The target was a DUF559 domain-containing protein from Hyphomicrobiales, possibly a single domain of it: MERFKARARSLRASQTNAEAKLWQALRNRRLARWKFRRQHPIDRYVVDFVTLDGKLTVEVDGATHSTSSELKRDEARTKVLEACGFLVVRVTNTDVYENLEGVLETIETSLRFE

The starting binder was an antibody Fv, with VH and VL each numbered sequentially: VH: QVQLQESGPGLVKPSETLSLTCTVSGFSVSRGQSHWVRQAPGKGLEWLGVIVGNRSTGYNTPFTSRLTISVDTSKNQFSLKLSSVTAADTAVYYCARFDAGGTWHWGQGTLVTVSS VL: EIVLTQSPDFQSVTPKEKVTITCRASQSVGNSLHWYQQKPDQSPKLLIKHASTLESGIPSRFSGSGSGTDFTLTINSLEAEDAATYYCQQLYSSSITFGQGTKLEIK

Predicted complex (target, then binder):
Amino acid sequence: MERFKARARSLRASQTNAEAKLWQALRNRRLARWKFRRQHPIDRYVVDFVTLDGKLTVEVDGATHSTSSELKRDEARTKVLEACGFLVVRVTNTDVYENLEGVLETIETSLRFE
Amino acid sequence: QVQLQESGPGLVKPSETLSLTCTVSGFSVSRGQSHWVRQAPGKGLEWLGVIVGNRSTGYNTPFTSRLTISVDTSKNQFSLKLSSVTAADTAVYYCARFDAGGTWHWGQGTLVTVSS
Amino acid sequence: EIVLTQSPDFQSVTPKEKVTITCRASQSVGNSLHWYQQKPDQSPKLLIKHASTLESGIPSRFSGSGSGTDFTLTINSLEAEDAATYYCQQLYSSSITFGQGTKLEIK
């Protein structure tokens, strides 16, 4: 029980740090002058990051979703966001920490196609 | 671990449609970018196009009238159709993925020969 | 379209020597330039990402430098296994392009 609580606390802290790191790169139109917003409501969900003009959301995924119910919830969320006209990019905490430039490149190139 | 495998006919007749499929394992095809790249014998790499997620496409300019890239999420595959082929379309065709973390994964490539 | 021009097109090299390959972009690509190695009958293999970051598992004798329009791939002590064709690639524009390639052969 104590180990589970410590692991859960560590995962939340790691996700928060990864989101902060990505935000520093997205804020103030730093990525190709796109205006990003954080913790923004779309339909019934609050997305980690979004550019409304670019119709793209970014979700920072802190935990592996391995249960069928977790995968089904992620799928439902993605379908709703796509129905609202948004592309959905999911990255992991590790991606942000270890390959931030690749994460930013994925976001930027996804905004340039279409 | 992400793996990509191209499949399709190795021989296509002129004026017909070249059709290839890339089967993706270890990652959902609906996430990230799915690309096609080709290489004519003895020549360099040529980017053909991309599909982002399952809907947004970008095609290299010379191919915009002949190229279609699509996704089948139920089979975790993405596909290439290149119409009205000629001998100039003979090449090794690679599928490649640029995942959301900025990492590339490449298939082994498949040779497609356009000949009568 | 952003054109990438590599130099040289071909070089015959002796093991243990330092090799330098250049890539020049027709307009700035920032650091969105990547280097690939391709051996005969194999798919391209990523060596350097974002101009200077070594990909995991790539030997440290490979290095990249540059930004904007002028980029360099360096092999500090050539090994026989480095005989291959090398390509630069840009991801800055909506139309992805590759350089024409630089073939290295062992003398």

All structures and binding effects described here were predicted by computation, and none was measured.

## Trial 1

VH p.Phe98Asn + p.Gly102Ser replaced a ring resting on target Glu105 and Thr106, and a glycine whose backbone hydrogen-bonded to that threonine. The prediction was that the pair probably left the binder holding less tightly, so the starting design remained the reference. No reliable pose emerged. Lost aromatic packing was a plausible cause, but neither replacement was tested alone.

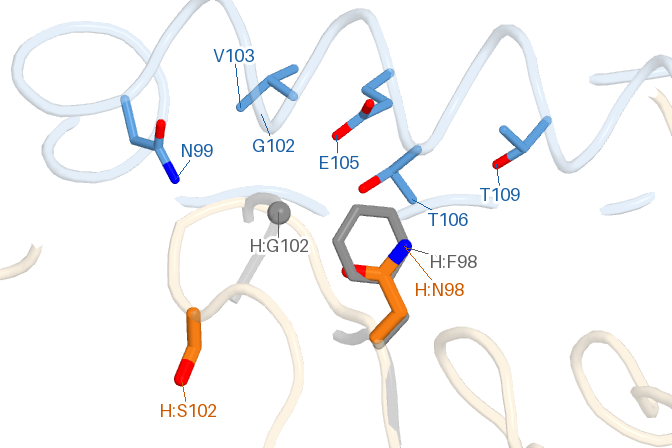
VH p.Phe98Asn + p.Gly102Ser overlaid on the reference pose near target Glu105 and Thr106, with old side chains gray, new ones orange and target residues blue. Only one of the repeated predictions is pictured each time, with dashes for its possible hydrogen bonds; the text follows the consensus of the predictions, so the two can differ.

## Trial 2

VH p.Gly102Glu + VL p.His34Tyr changed the same glycine and a histidine hydrogen-bonded to target Glu105. This yielded a binder predicted to grip far less firmly than the reference. Its placement was uncertain, though either larger side chain might have crowded the interface, and glutamate might have been repelled by this acidic helix.

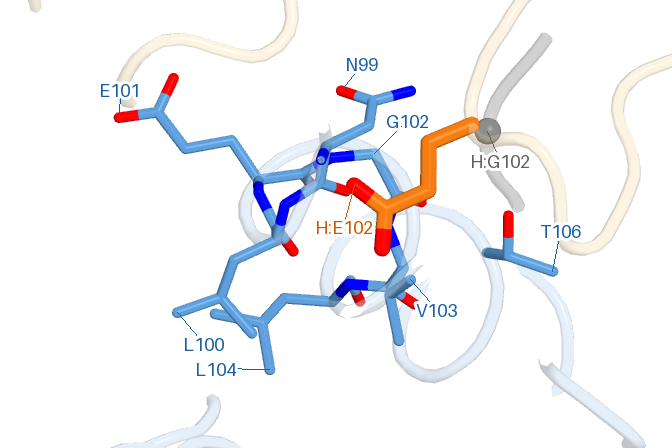
VH p.Gly102Glu overlaid on the reference pose near target Glu101, Gly102 and Thr106.

## Trial 3

VH p.Arg55Phe + p.Gly101Asp altered an arginine lying against target Leu87 and a glycine whose backbone bonded to target Asn99. Swapping these in was expected to leave a much weaker binder. Without a dependable pose, contacts could not explain the loss, although the shift toward negative charge may have suited the acidic site poorly.

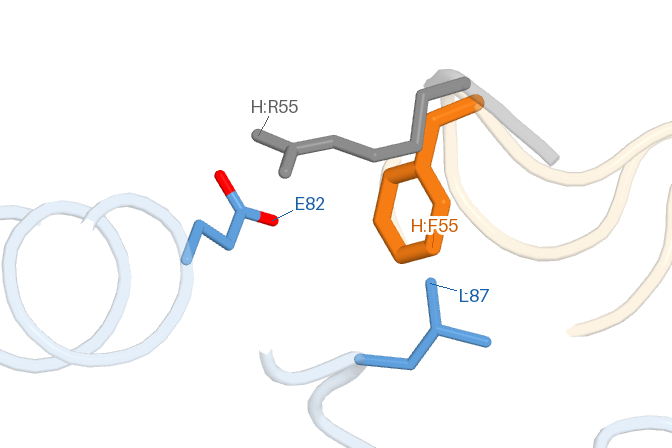
VH p.Arg55Phe overlaid on the reference pose near target Glu82 and Leu87.

## Trial 4

Next came VH p.Arg31Lys + VH p.Ser56Arg + VL p.Ser32Leu. The old arginine sat near the like charge of target Arg90, while the serines grazed target Glu114 and Glu105, respectively. Our model estimated that the combination diminished binding. The new contacts were uncertain, leaving the cause open.

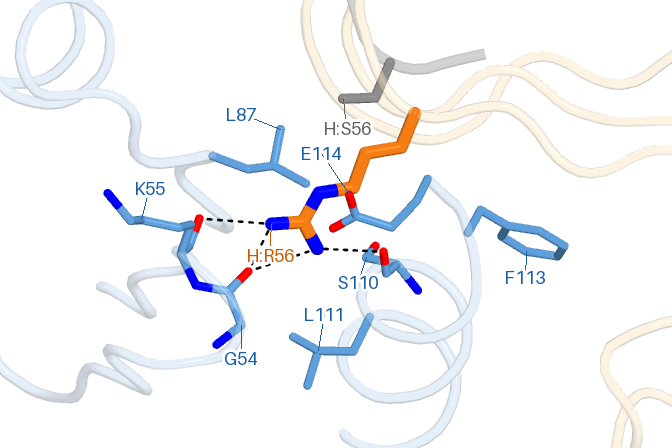
VH p.Ser56Arg with target Lys55, Phe113 and Glu114.

## Trial 5

VH p.Arg55Asn + p.Thr57Tyr replaced the arginine on target Leu87 and a threonine brushing target Phe113 and Glu114. As modelled, the pair probably left binding much looser. No trustworthy pose was found. Losing the long, positive arginine may have mattered, but so may the tyrosine's bulk.

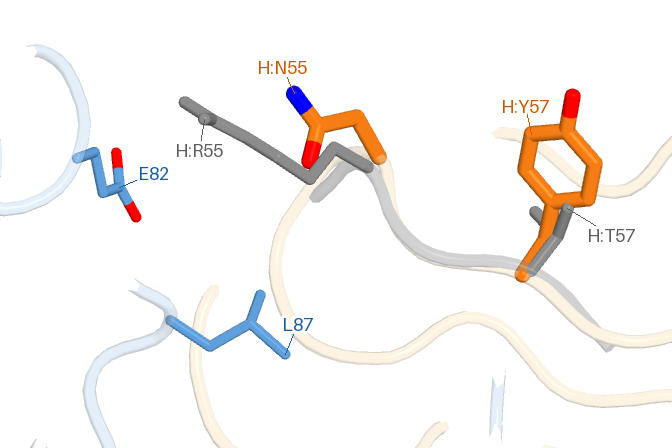
VH p.Arg55Asn + p.Thr57Tyr overlaid on the reference pose near target Glu82 and Leu87.

## Trial 6

VH p.Gly101Pro changed only the CDR-H3 glycine whose backbone bonded to target Asn99. It yielded a binder predicted to grip more firmly, which became the reference.

Proline kept that bond and packed against target Asp95 and Asn99. VH Arg31 and Gln33 gained packing on target Thr78 and Thr109, respectively, although VH Asp99 and Ala100 lost their backbone bonds to target Thr106. Proline's ring supplies contact surface and restricts the backbone, which may together have outweighed those losses.

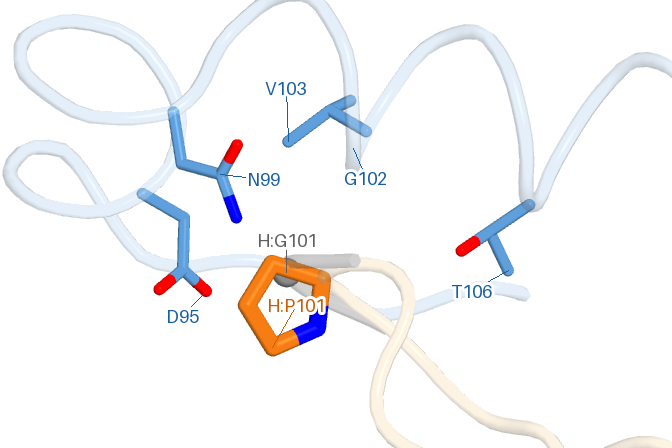
VH p.Gly101Pro with target Asp95 and Asn99.

## Trial 7

VH p.Ala100Asn replaced a methyl group nestled against target Thr106. Swapping in asparagine was expected to leave a much weaker binder. The pose was unresolved, but this spot beside target Val89 and Val91 plausibly disfavored an amide, which is costly to withdraw from water.

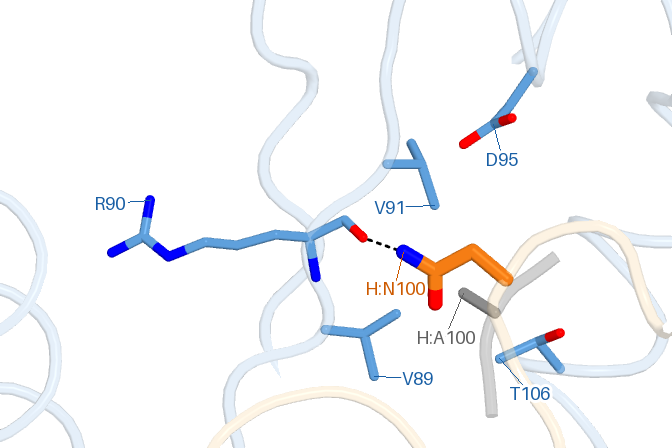
VH p.Ala100Asn with target Val89, Val91 and Thr106.

## Trial 8

VH p.Gly53Asn added a side chain where CDR-H2 scarcely reached target Leu87. Our model estimated that it diminished binding. Yet asparagine packed against that leucine, and VH Arg31 traded its proximity to target Arg90 for a salt bridge with target Glu82. These apparent gains did not explain the result; perhaps the loop needed glycine's backbone freedom.

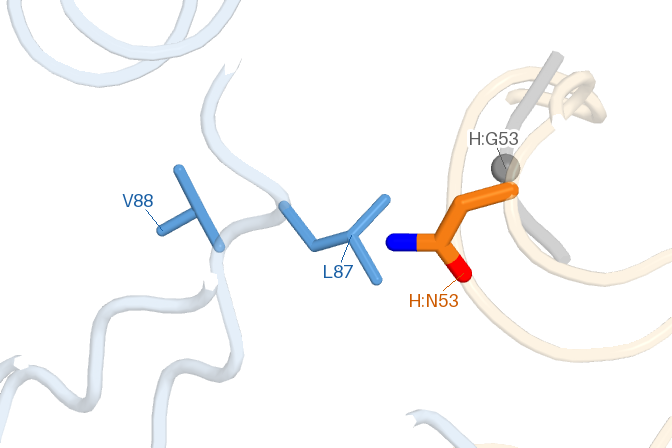
VH p.Gly53Asn with target Leu87 and Val88.

## Trial 9

VH p.Ala100Val + VL p.Tyr92Phe changed the alanine on target Thr106 and a CDR-L3 tyrosine whose backbone bonded to target Arg112. By prediction, the pair probably tightened binding, and both were carried into the new reference.

Valine reached target Val91 as well as Thr106, while phenylalanine kept the backbone bond, which needed no hydroxyl. Extra hydrophobic packing was a likely reason, though the two contributions were not separated.

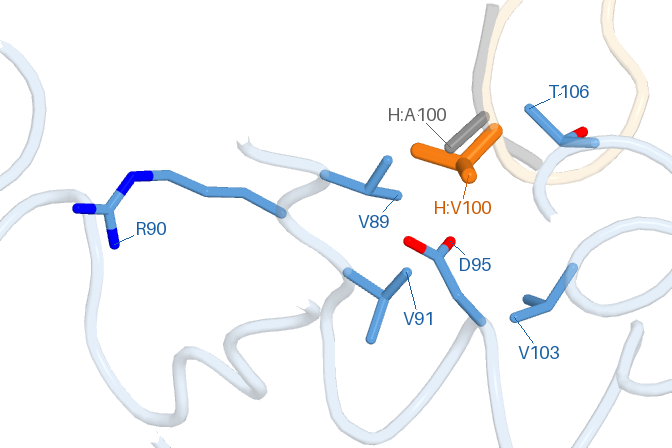
VH p.Ala100Val with target Val89, Val91 and Thr106.

## Trial 10

VH p.Val52Trp enlarged a CDR-H2 residue seated against target Ser110 and Phe113. It yielded a binder computed to grip far less firmly than the reference. No convincing pose remained, and the indole may simply have been too large for valine's space.

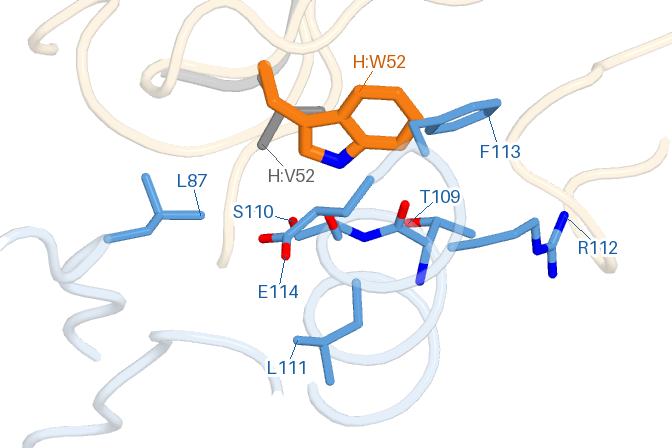
VH p.Val52Trp overlaid on the reference pose near target Ser110 and Phe113.

## Trial 11

VH p.Gly53Ser + p.Arg55Lys + p.Ser56Thr reworked CDR-H2. The arginine by then hydrogen-bonded to the backbone of target Lys55 and Gly85 and formed a salt bridge with target Glu114. The glycine skimmed target Leu87, and the serine target Phe113 and Glu114.

Swapping in the trio was predicted to leave a much weaker binder, with no settled pose. Lysine keeps arginine's charge but lacks its branched array of hydrogen-bond donors, one possible cause among three changes.

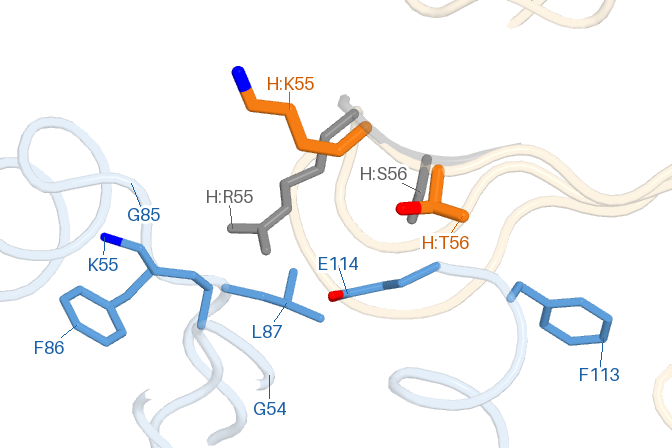
VH p.Arg55Lys + p.Ser56Thr overlaid on the reference pose near target Lys55, Gly85 and Glu114.

## Trial 12

VL p.Asn31Ser shortened a CDR-L1 residue hydrogen-bonded to target Glu101. Our model estimated that it sharply diminished binding. Serine made only glancing contact with the glutamate, suggesting that the bond mattered in this particular reference.

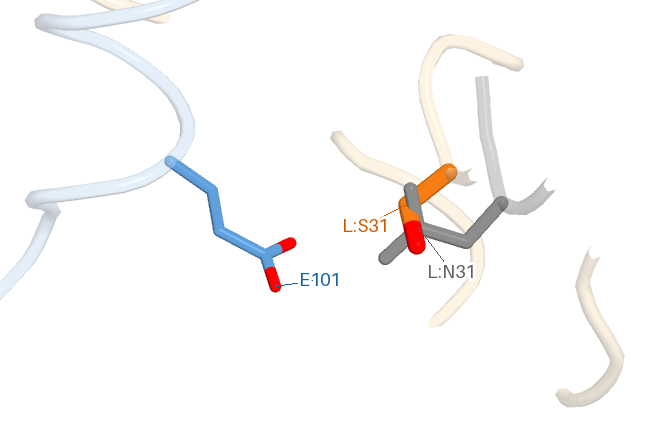
VL p.Asn31Ser with target Glu101.

## Trial 13

VH p.Asp99Glu + VH p.Gly102Ala + VL p.Asn31Ser combined that same replacement, opposite target Glu101, with two in CDR-H3. The aspartate had lightly touched target Thr106, to which the glycine's backbone was bonded. The calculation indicated that the trio probably tightened binding, and it became the reference.

VH Ala102 kept the backbone bond and packed against target Gly102, whose lack of a side chain presumably left room for a methyl. VH Val100 and Pro101 gained packing on target Val103 and Gly102, respectively, and VH Ser56 bonded to target Glu114. VH Glu99 stayed marginal, and VL Ser31 had no stable contact. Since that serine had hurt alone, the CDR-H3 pair apparently compensated, perhaps by seating the loop more snugly.

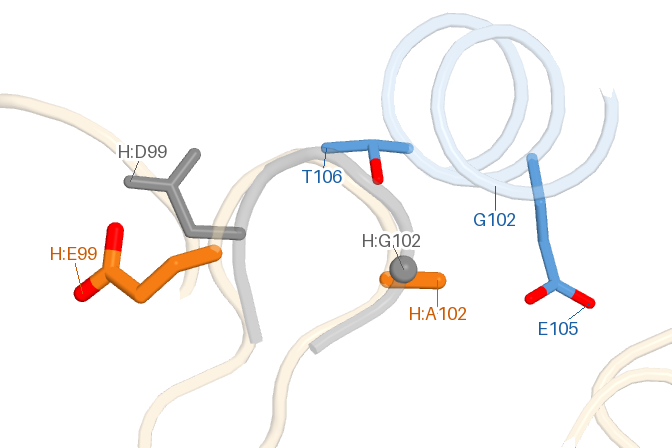
VH p.Asp99Glu + p.Gly102Ala with target Gly102, Glu105 and Thr106.

## Trial 14

VH p.Val52Leu + p.Thr57Ile + p.Val100Asn replaced a valine on target Ser110, a threonine grazing target Phe113, and a valine set among target Val89, Val91, Val103 and Thr106. This yielded a binder predicted to grip far less firmly.

Leucine added packing on target Phe113, while isoleucine stayed peripheral. Asparagine bonded to target Asp95 and the Arg90 backbone but gave up target Val89 and Val103, and VH Arg31 lost a salt bridge to target Glu82. Given trial 7, the new hydrogen bonds plausibly failed to repay the burial of a polar group, though the other replacements could have contributed.

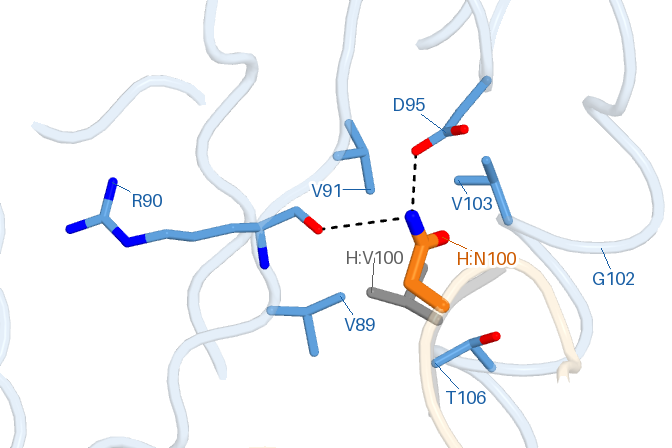
VH p.Val100Asn with target Val89, Arg90, Val91 and Asp95.

## Trial 15

VH p.Val52Ile + VH p.Phe98Leu + VL p.Ser32Tyr changed the valine on target Ser110, the ring on target Glu105 and Thr106, and a serine by then bonded to target Glu105. Swapping these in was expected to leave a much weaker binder.

Isoleucine added contact with target Phe113, and tyrosine packed on target Glu105 and Glu108, hydrogen-bonding only to the latter. Leucine made no lasting contact. Elsewhere, the salt bridge from VH Arg31 to target Glu82 disappeared, along with some packing on target Thr109 and Leu87. These scattered losses likely outweighed the gains.

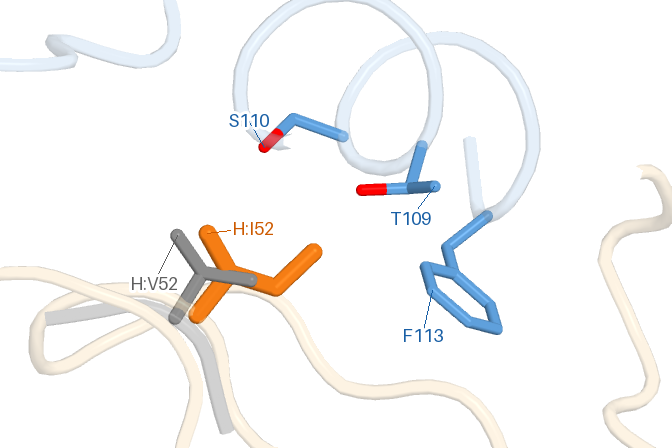
VH p.Val52Ile with target Ser110 and Phe113, the reference overlaid on the new pose.

## What the predictions favored

The best design came from trial 13 and was predicted to bind far better than the start. It carried VH p.Asp99Glu + p.Ala100Val + p.Gly101Pro + p.Gly102Ala and VL p.Asn31Ser + p.Tyr92Phe.

Its sequence was: VH: QVQLQESGPGLVKPSETLSLTCTVSGFSVSRGQSHWVRQAPGKGLEWLGVIVGNRSTGYNTPFTSRLTISVDTSKNQFSLKLSSVTAADTAVYYCARFEVPATWHWGQGTLVTVSS VL: EIVLTQSPDFQSVTPKEKVTITCRASQSVGSSLHWYQQKPDQSPKLLIKHASTLESGIPSRFSGSGSGTDFTLTINSLEAEDAATYYCQQLFSSSITFGQGTKLEIK

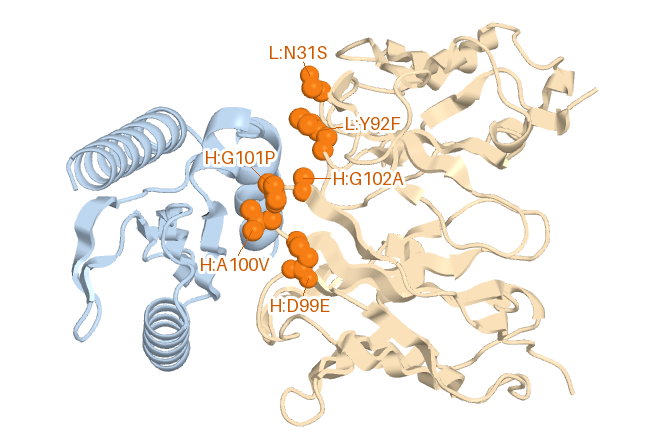
The whole final complex, with the target pale blue, the binder pale orange and side chains that differ from the start as orange spheres.

The predictions favored a compact, nonpolar CDR-H3 tip: VH Val100 among the target's valines, VH Pro101 against target Asp95 and Asn99, and VH Ala102 over target Gly102, with aromatic VH Phe98 on target Glu105 and Thr106.

Around it they favored polar partners. VL Ser32, His34 and His50 bonded to target Glu105, and VH Gln33 to target Thr109 and Ser110. VH Arg31 paired with target Glu75 and Glu82, and VH Arg55 with target Glu114. The CDR-L3 backbone held target Arg112, while the modest side chains of VH Val50 and Val52 met target Phe113 and Ser110.

Single replacements argued against asparagine at VH 53 or 100, tryptophan at VH 52, and serine at VL 31 without the accompanying CDR-H3 changes. Replacing VH Phe98 or Arg55, or putting acidic residues at VH 101 or 102, was also disfavored, though that evidence came only from combinations.